Student: The target is a MuT/NUDIX protein: MLKIRKRRRSTAIIETPRGILVVAGRRGLYVLPGGGTNKGESITQAIVRELKEETGLIVTGARFLFEHAGHVQRAYSGIYFKDYHTVYLIKASGIARPLNEVKYINYYSPDSEIKLSRTTKEIIDRFYEFKRTII

The starting nanobody, numbered sequentially, is: QVQLVESGGGLVQAGGSLRLSCAASGITSRITFMGWYRQAPGKERELVAGILSFADSTYYADSVKGRFTISRDNAKNTVYLQMNSLKPEDTAVYYCAADIFTYDFKEYWGQGTQVTVSS

Backbone model:
């Protein structure tokens, strides 16, 4: 029987005139900014902290969009895990820059040639679909 | 219609104090953020301090930590910025800003109040 560790992730969509903010580590695979919660931290507190740590951006607004289940993946340790994203539309102040584990920052639009993780592409596609039904 | 009215700016000597106020009126939705930005001549507007209601937290720029304190009176929809140990570098127009809970994040700004710190 396969043991799958479930991980709760806060995940940010930040729309700018240049596109949706995405970040990458050394491998150059872009993902939406965010991360897991610390002990005693709410999911909204986690997104505020993660955005500042990764980009220096200061979150000034957050609106829940949807939950998104990632795909089963195998960690280096051999443990299987599946991420569950709580996706927020984020308003932020400041100029994004790569900090800490983030090495690259980019802005995704449908015409971009940016390498996105599978889950990030799925989330962004859902966001565009979500906008069409609201507008 | 939402309006933000700042007060409390002025001229003060270095090391002095000022207290800025920002009263919000016309609120029809929940405020998610209220805070203070400043802009010095020739510089970009920067966030100085903010109350992040959606995360029950506050923000301070590194340049003002320990000297400035933001607080809110929920009954009056008013935020305050207590500015202590003022430096000439704090000289700027200070703007109150609020973000209101909507899908598109409606953003409102005050007219600004001048703070001048003389050496």
């Amino acid at each position: 029987m396969l043991k799958i560790r479930k991980r709760r992730r806060s995940t940010a969509i930040i729309e700018t005139p240049r596109g949706i903010l995405v970040v990458a580590g050394r491998r150059g695979l872009y993902v939406l900014p965010g991360g897991g919660t610390n002990k005693g931290e709410s999911i909204t507190q986690a997104i505020v902290r993660e955005l500042k740590e990764e980009t220096g951006l200061i979150v000034t607004g957050a609106r829940f969009l949807f939950e998104h289940a990632g795909h089963v993946q195998r960690a280096y340790s051999g443990i299987y895990f599946k991420d569950y994203h709580t996706v927020y539309l984020i308003k932020a102040s400041g100029i994004a820059r790569p900090l800490n584990e983030v090495k690259y920052i980019n802005y995704y639009s449908p015409d971009s040639e940016i390498k996105l993780s599978r889950t990030t592409k799925e989330i962004i596609d859902r966001f565009y679909e979500f906008k069409r039904t609201i507008i | 219609q939402v309006q933000l009215v700042e007060s409390g700016g002025g001229l003060v000597q270095a090391g002095g104090s000022l207290r800025l106020s920002c009263a919000a009126s016309g609120i029809t939705s929940r405020i998610t953020f209220m805070g203070w930005y400043r802009q010095a001549p020739g510089k970009e507007r920067e966030l100085v301090a903010g109350i992040l209601s959606f995360a029950d937290s506050t923000y301070y720029a590194d340049s003002v930590k320990g000297r400035f304190t933001i607080s809110r009176d929920n009954a009056k929809n008013t935020v305050y910025l207590q500015m202590n140990s003022l430096k000439p570098e704090d000289t700027a127009v200070y703007y109150c800003a609020a973000d209101i809970f909507t899908y598109d994040f409606k953003e409102y700004w005050g007219q600004g109040t001048q703070v001048t710190v003389s050496s």

Tutor: All structures and binding effects here are computed estimates, untested by experiment.

Student: How does a mutant with L52F, A55Q, Y103N and E107Y fare?

Tutor: It is computed to be unfavorable, so the starting design remains the template. Originally, the binder's Leu52 grazes the target's Val48, Val59 and Thr60, and its Ala55 sits against Thr44 and Gln45. Its Tyr103 lies on target Arg63, Leu89, Phe130 and Ile134, while its Glu107 forms a salt bridge with Lys91. The mutant has no reliable pose. Crowding or the lost charge pair could contribute, but no replacement is isolated.

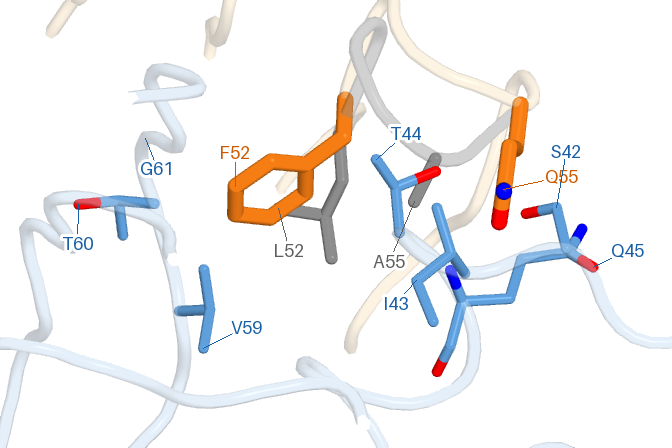
A55Q and L52F overlaid on the earlier pose near target Thr44, Gln45, Val59 and Thr60, with old side chains gray, new ones orange and target residues blue. Dashes in these pictures mark polar contacts in a single prediction; the description keeps to bonds found in a majority of the models.

Student: What about F54I, in CDR2?

Tutor: That is computed to be favorable and becomes the template. The binder's Phe54 covers target Val48 and the strand from Val59 to Ala62. Isoleucine keeps the backbone hydrogen bond to Thr44 but packs only against Ala62. Binder Leu52 settles onto target Thr60, which loses its hydrogen bond with binder Asp99. These contacts don't explain the gain.

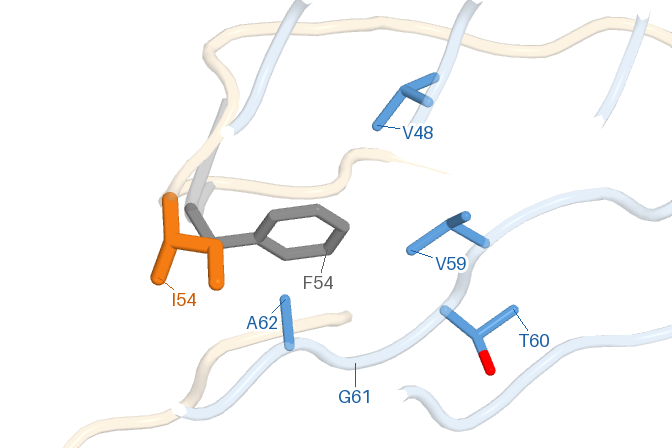
F54I beside target Val48 and Val59 through Ala62.

Student: And Y103A, in CDR3?

Tutor: This mutant is also computed to be favorable, and it is carried forward. The tyrosine rests on the target's Arg63, Phe130 and Ile134, whereas alanine makes no lasting contact. Binder Asp99 also stops packing against target Lys91. The ring appears dispensable here, though why removing it helps is unclear.

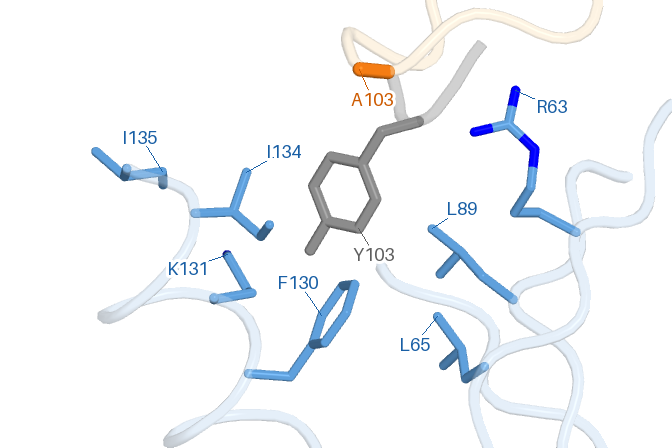
Y103A with target Arg63, Phe130 and Ile134.

Student: What does I54F do on this template?

Tutor: It is computed to be strongly unfavorable, so isoleucine stays. Its contacts with target Thr44 and Ala62 give way to an uncertain pose. The starting design accommodates phenylalanine and differs from this mutant only at 103, suggesting that the two binder loops influence each other.

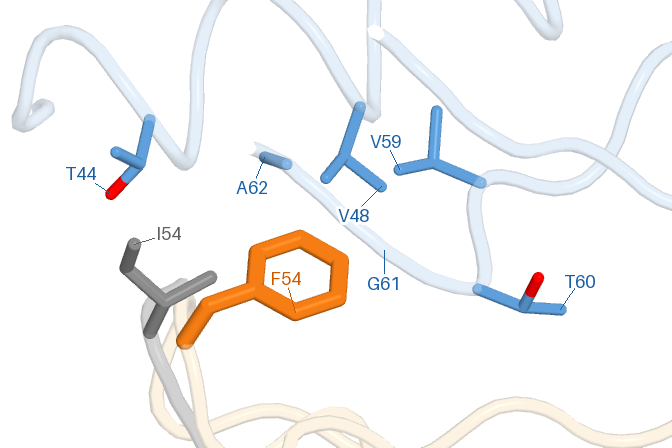
I54F near target Thr44, Val48 and Ala62.

Student: Suppose we combine A55S, Y59W, A103D and F105Q.

Tutor: Together they are computed to be very unfavorable, and the template stands. There, binder Ala55 meets target Thr44 and Gln45, binder Tyr59 leans on Ile58, and Ala103 is free. The binder's Phe105 lies across Arg63, Leu89 and Lys91. No dependable pose survives. Polar glutamine may cover that largely greasy surface poorly, but any of the replacements could contribute.

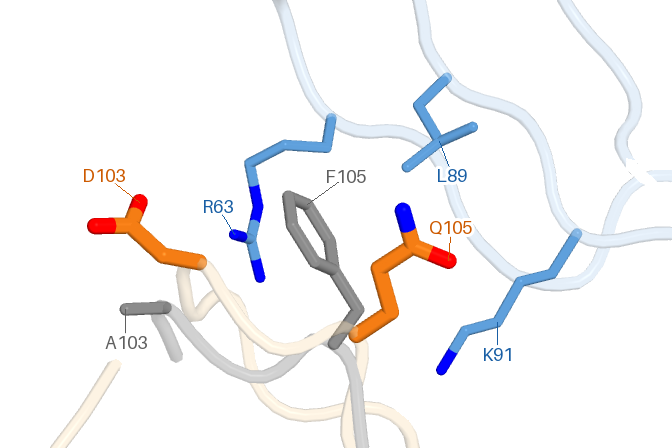
F105Q and A103D overlaid on the earlier pose by target Arg63, Leu89 and Lys91.

Student: How about F33Q with E107Y?

Tutor: The pair is computed to be highly unfavorable and is dropped. In the template, Phe33 of CDR1 presses on the target's Thr60, while binder Glu107 only brushes Lys91. The mutant cannot be placed with confidence. It gives up both a nonpolar contact and a negative charge near lysine, and their effects can't be separated.

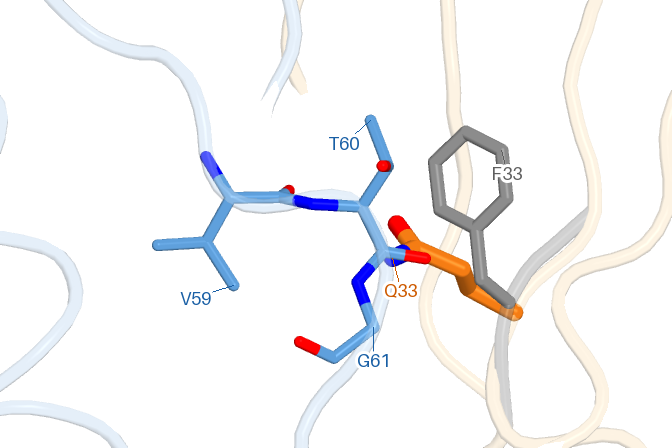
F33Q overlaid on the earlier pose beside target Val59, Thr60 and Gly61.

Student: What happens with D56W?

Tutor: The effect is computed to be sharply unfavorable, so aspartate is kept. The binder's Asp56 just reaches target Gln45, and tryptophan finds no steady partner. So faint a contact hardly explains the drop. A bulky ring might disturb CDR2 near the target's helix.

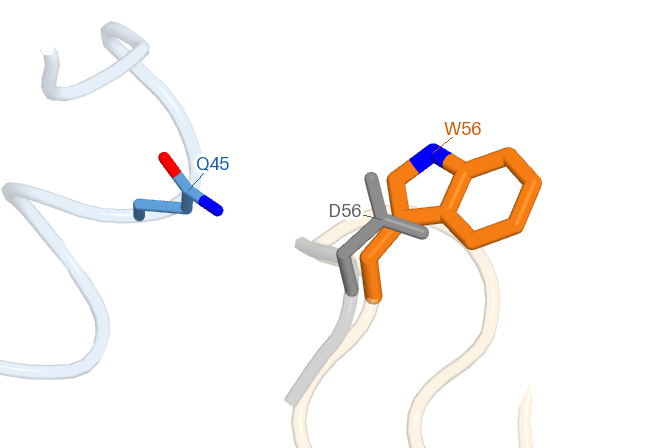
D56W near target Gln45.

Student: And T28I, I54F, A103R and D104G together?

Tutor: This combination is computed to be favorable and becomes the template. Binder Phe54 again spreads over target Val48 and Val59 through Ala62, keeping the backbone bond to Thr44. Binder Arg103 skims Ile134 and Ile135, while positions 28 and 104 have no stable contact before or after.

Elsewhere, the binder's Thr32 and Asp99 gain hydrogen bonds to target Thr60, and its Leu52 shifts from Val59 to Val48. Target Arg63 loses a backbone bond from binder Thr102 and packing from Phe105. Since I54F alone is computed to be very unfavorable, its companions seem to change how the ring is accommodated, perhaps through glycine's flexibility in CDR3.

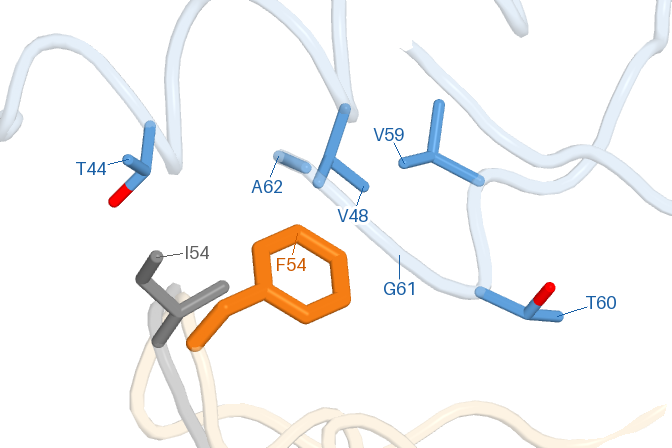
I54F against target Thr44, Val48 and Val59 through Ala62.

Student: What comes of R30S and F101D?

Tutor: They are computed to be favorable, and both join the template. Binder position 30 stays clear of the target either way. At 101, phenylalanine packs against the target's Arg63, while aspartate keeps that contact and adds a salt bridge. Charge pairing is the plausible explanation, although R30S may contribute.

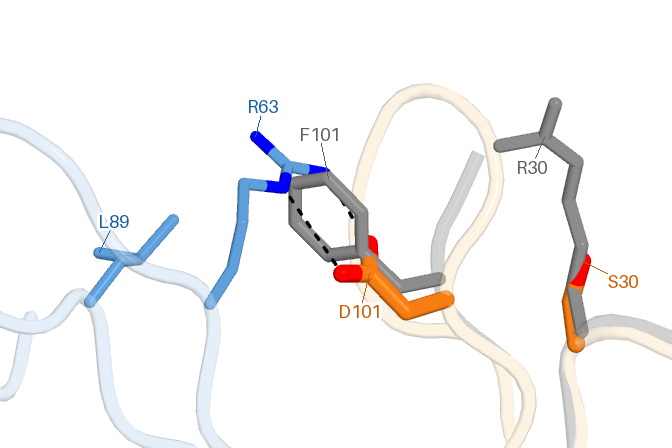
F101D and R30S, with target Arg63 and Leu89.

Student: What about F105N?

Tutor: That replacement is computed to be strongly unfavorable, so phenylalanine remains. Its ring spans two target strands, touching Gly61 and Ala62 on one and Leu89, Ile90 and Lys91 on the other. With asparagine, no convincing pose emerges. A small polar side chain probably cannot bury this broad patch.

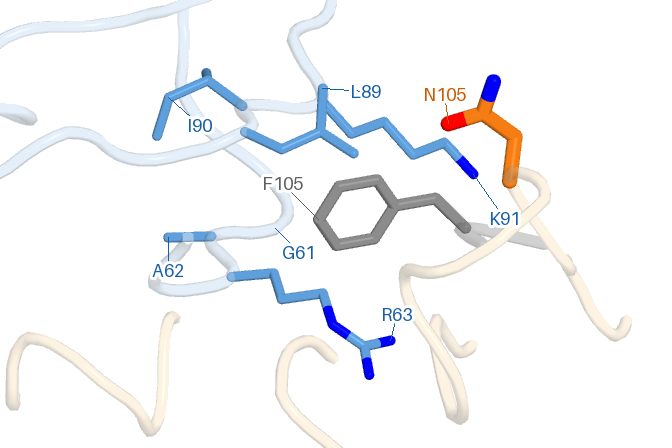
F105N by target Gly61, Ala62, Leu89, Ile90 and Lys91.

Student: How do F33M, F54Y, Y59P and R103Y fare?

Tutor: The set is computed to be very unfavorable, leaving the template unchanged. Beforehand, binder Phe33 touches target Thr60, binder Phe54 sits between Val48 and the neighboring strand, binder Tyr59 covers Ile58, and binder Arg103 grazes Arg63. Afterward the pose is unresolved. Proline could distort the binder's strand, or tyrosine's hydroxyl could fit badly at 54, but neither is isolated.

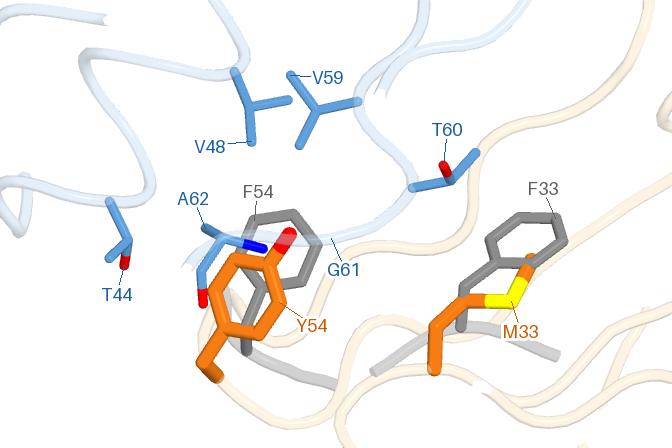
F54Y and F33M near target Thr44, Val48 and Thr60.

Student: And F54L alone?

Tutor: Leucine is computed to be unfavorable and is not kept. It packs on target Thr44 and Ala62 but loses the backbone hydrogen bond and the ring's contacts with Val48 and Val59 through Gly61. Binder Leu52 moves from Val48 to Val59 and Thr60, and binder Thr32 leaves Gly61. This template seems to need fuller coverage, although the earlier gain with isoleucine shows that size is no general rule.

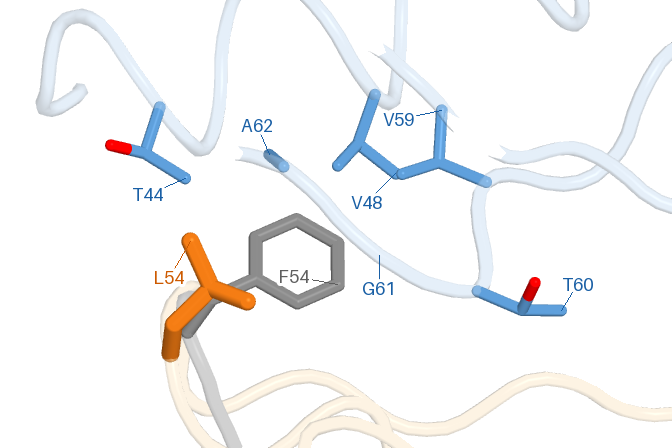
F54L among target Thr44, Val48 and Val59 through Ala62.

Student: What does A55L do?

Tutor: It is computed to be about neutral, so alanine stays. Leucine adds target Val48 to the contacts with Thr44 and Gln45, but the backbone bonds from binder 55 to Gln45 and binder 54 to Thr44 disappear. Binder Leu52 trades Val48 for Thr60, and binder Lys65 no longer sits near the like-charged target Lys52. Gains and losses may cancel.

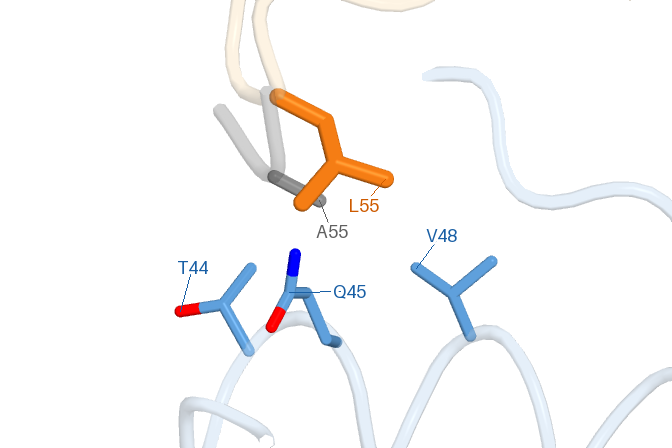
A55L beside target Thr44, Gln45 and Val48.

Student: And F33L?

Tutor: Little change is computed, and the template keeps phenylalanine. Either side chain packs on target Thr60. The binder's framework Tyr37 gains contact with Ser93, while its Leu52 loses Val48. An aromatic ring seems unnecessary at 33.

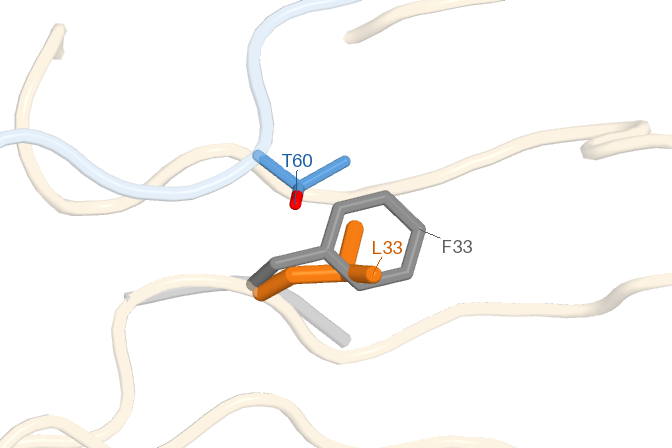
F33L against target Thr60.

Student: What about F54H, A55H, D101A and T102W?

Tutor: This mutant is computed to be highly unfavorable and is set aside. In the template, binder Phe54 and Ala55 hug the target's helix, while binder Asp101 pairs with Arg63 and Thr102 lightly touches it. The mutant yields no trustworthy pose. It adds polar rings at a largely nonpolar site and removes the salt bridge, so the cause is ambiguous.

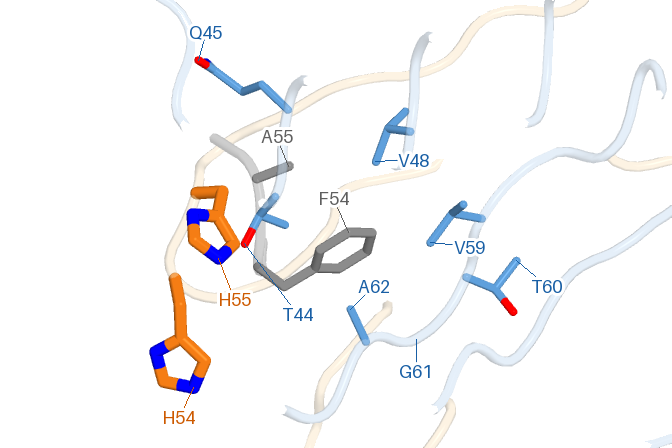
F54H and A55H near target Thr44, Gln45, Val48 and Thr60.

Student: Which design comes out best overall?

Tutor: The template carrying T28I, R30S, F101D, Y103R and D104G, computed to be far more favorable than the start, with a confidently modeled interface: QVQLVESGGGLVQAGGSLRLSCAASGIISSITFMGWYRQAPGKERELVAGILSFADSTYYADSVKGRFTISRDNAKNTVYLQMNSLKPEDTAVYYCAADIDTRGFKEYWGQGTQVTVSS

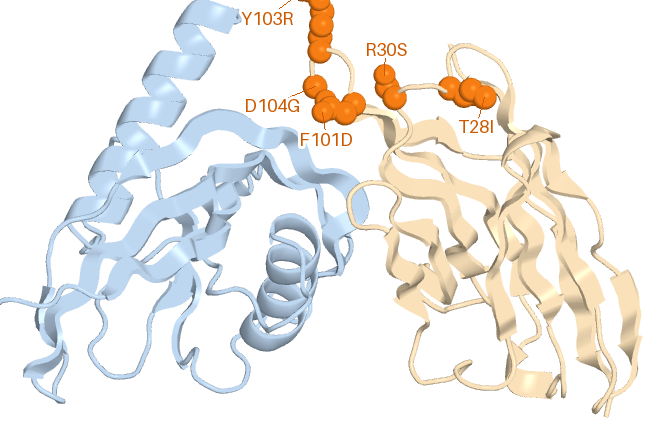
The final complex, with target pale blue, binder pale orange and side chains that differ from the start as orange spheres.

Student: What does this target want from a binder?

Tutor: The predictions favor nonpolar coverage of its exposed strands and adjacent helix. Binder Phe105 spans the strands, and Phe54 fits between strand and helix, though the preference at 54 depends on the rest of the binder. Phenylalanine or leucine at 33 covers target Thr60, binder Leu47 and Tyr59 cover Ile58, and alanine suffices at 55.

Polar partners surround this core. Binder Thr32 and Asp99 hydrogen-bond to target Thr60, and binder Tyr37 to Ser93. Acidic side chains meet the target's positive charges, with Asp101 at Arg63 and Asp99 and Glu107 at Lys91.

The predictions disfavor asparagine at binder 105, tryptophan at 56 and, in the final setting, leucine at 54. They also warn against assuming that a replacement behaves alike on every template.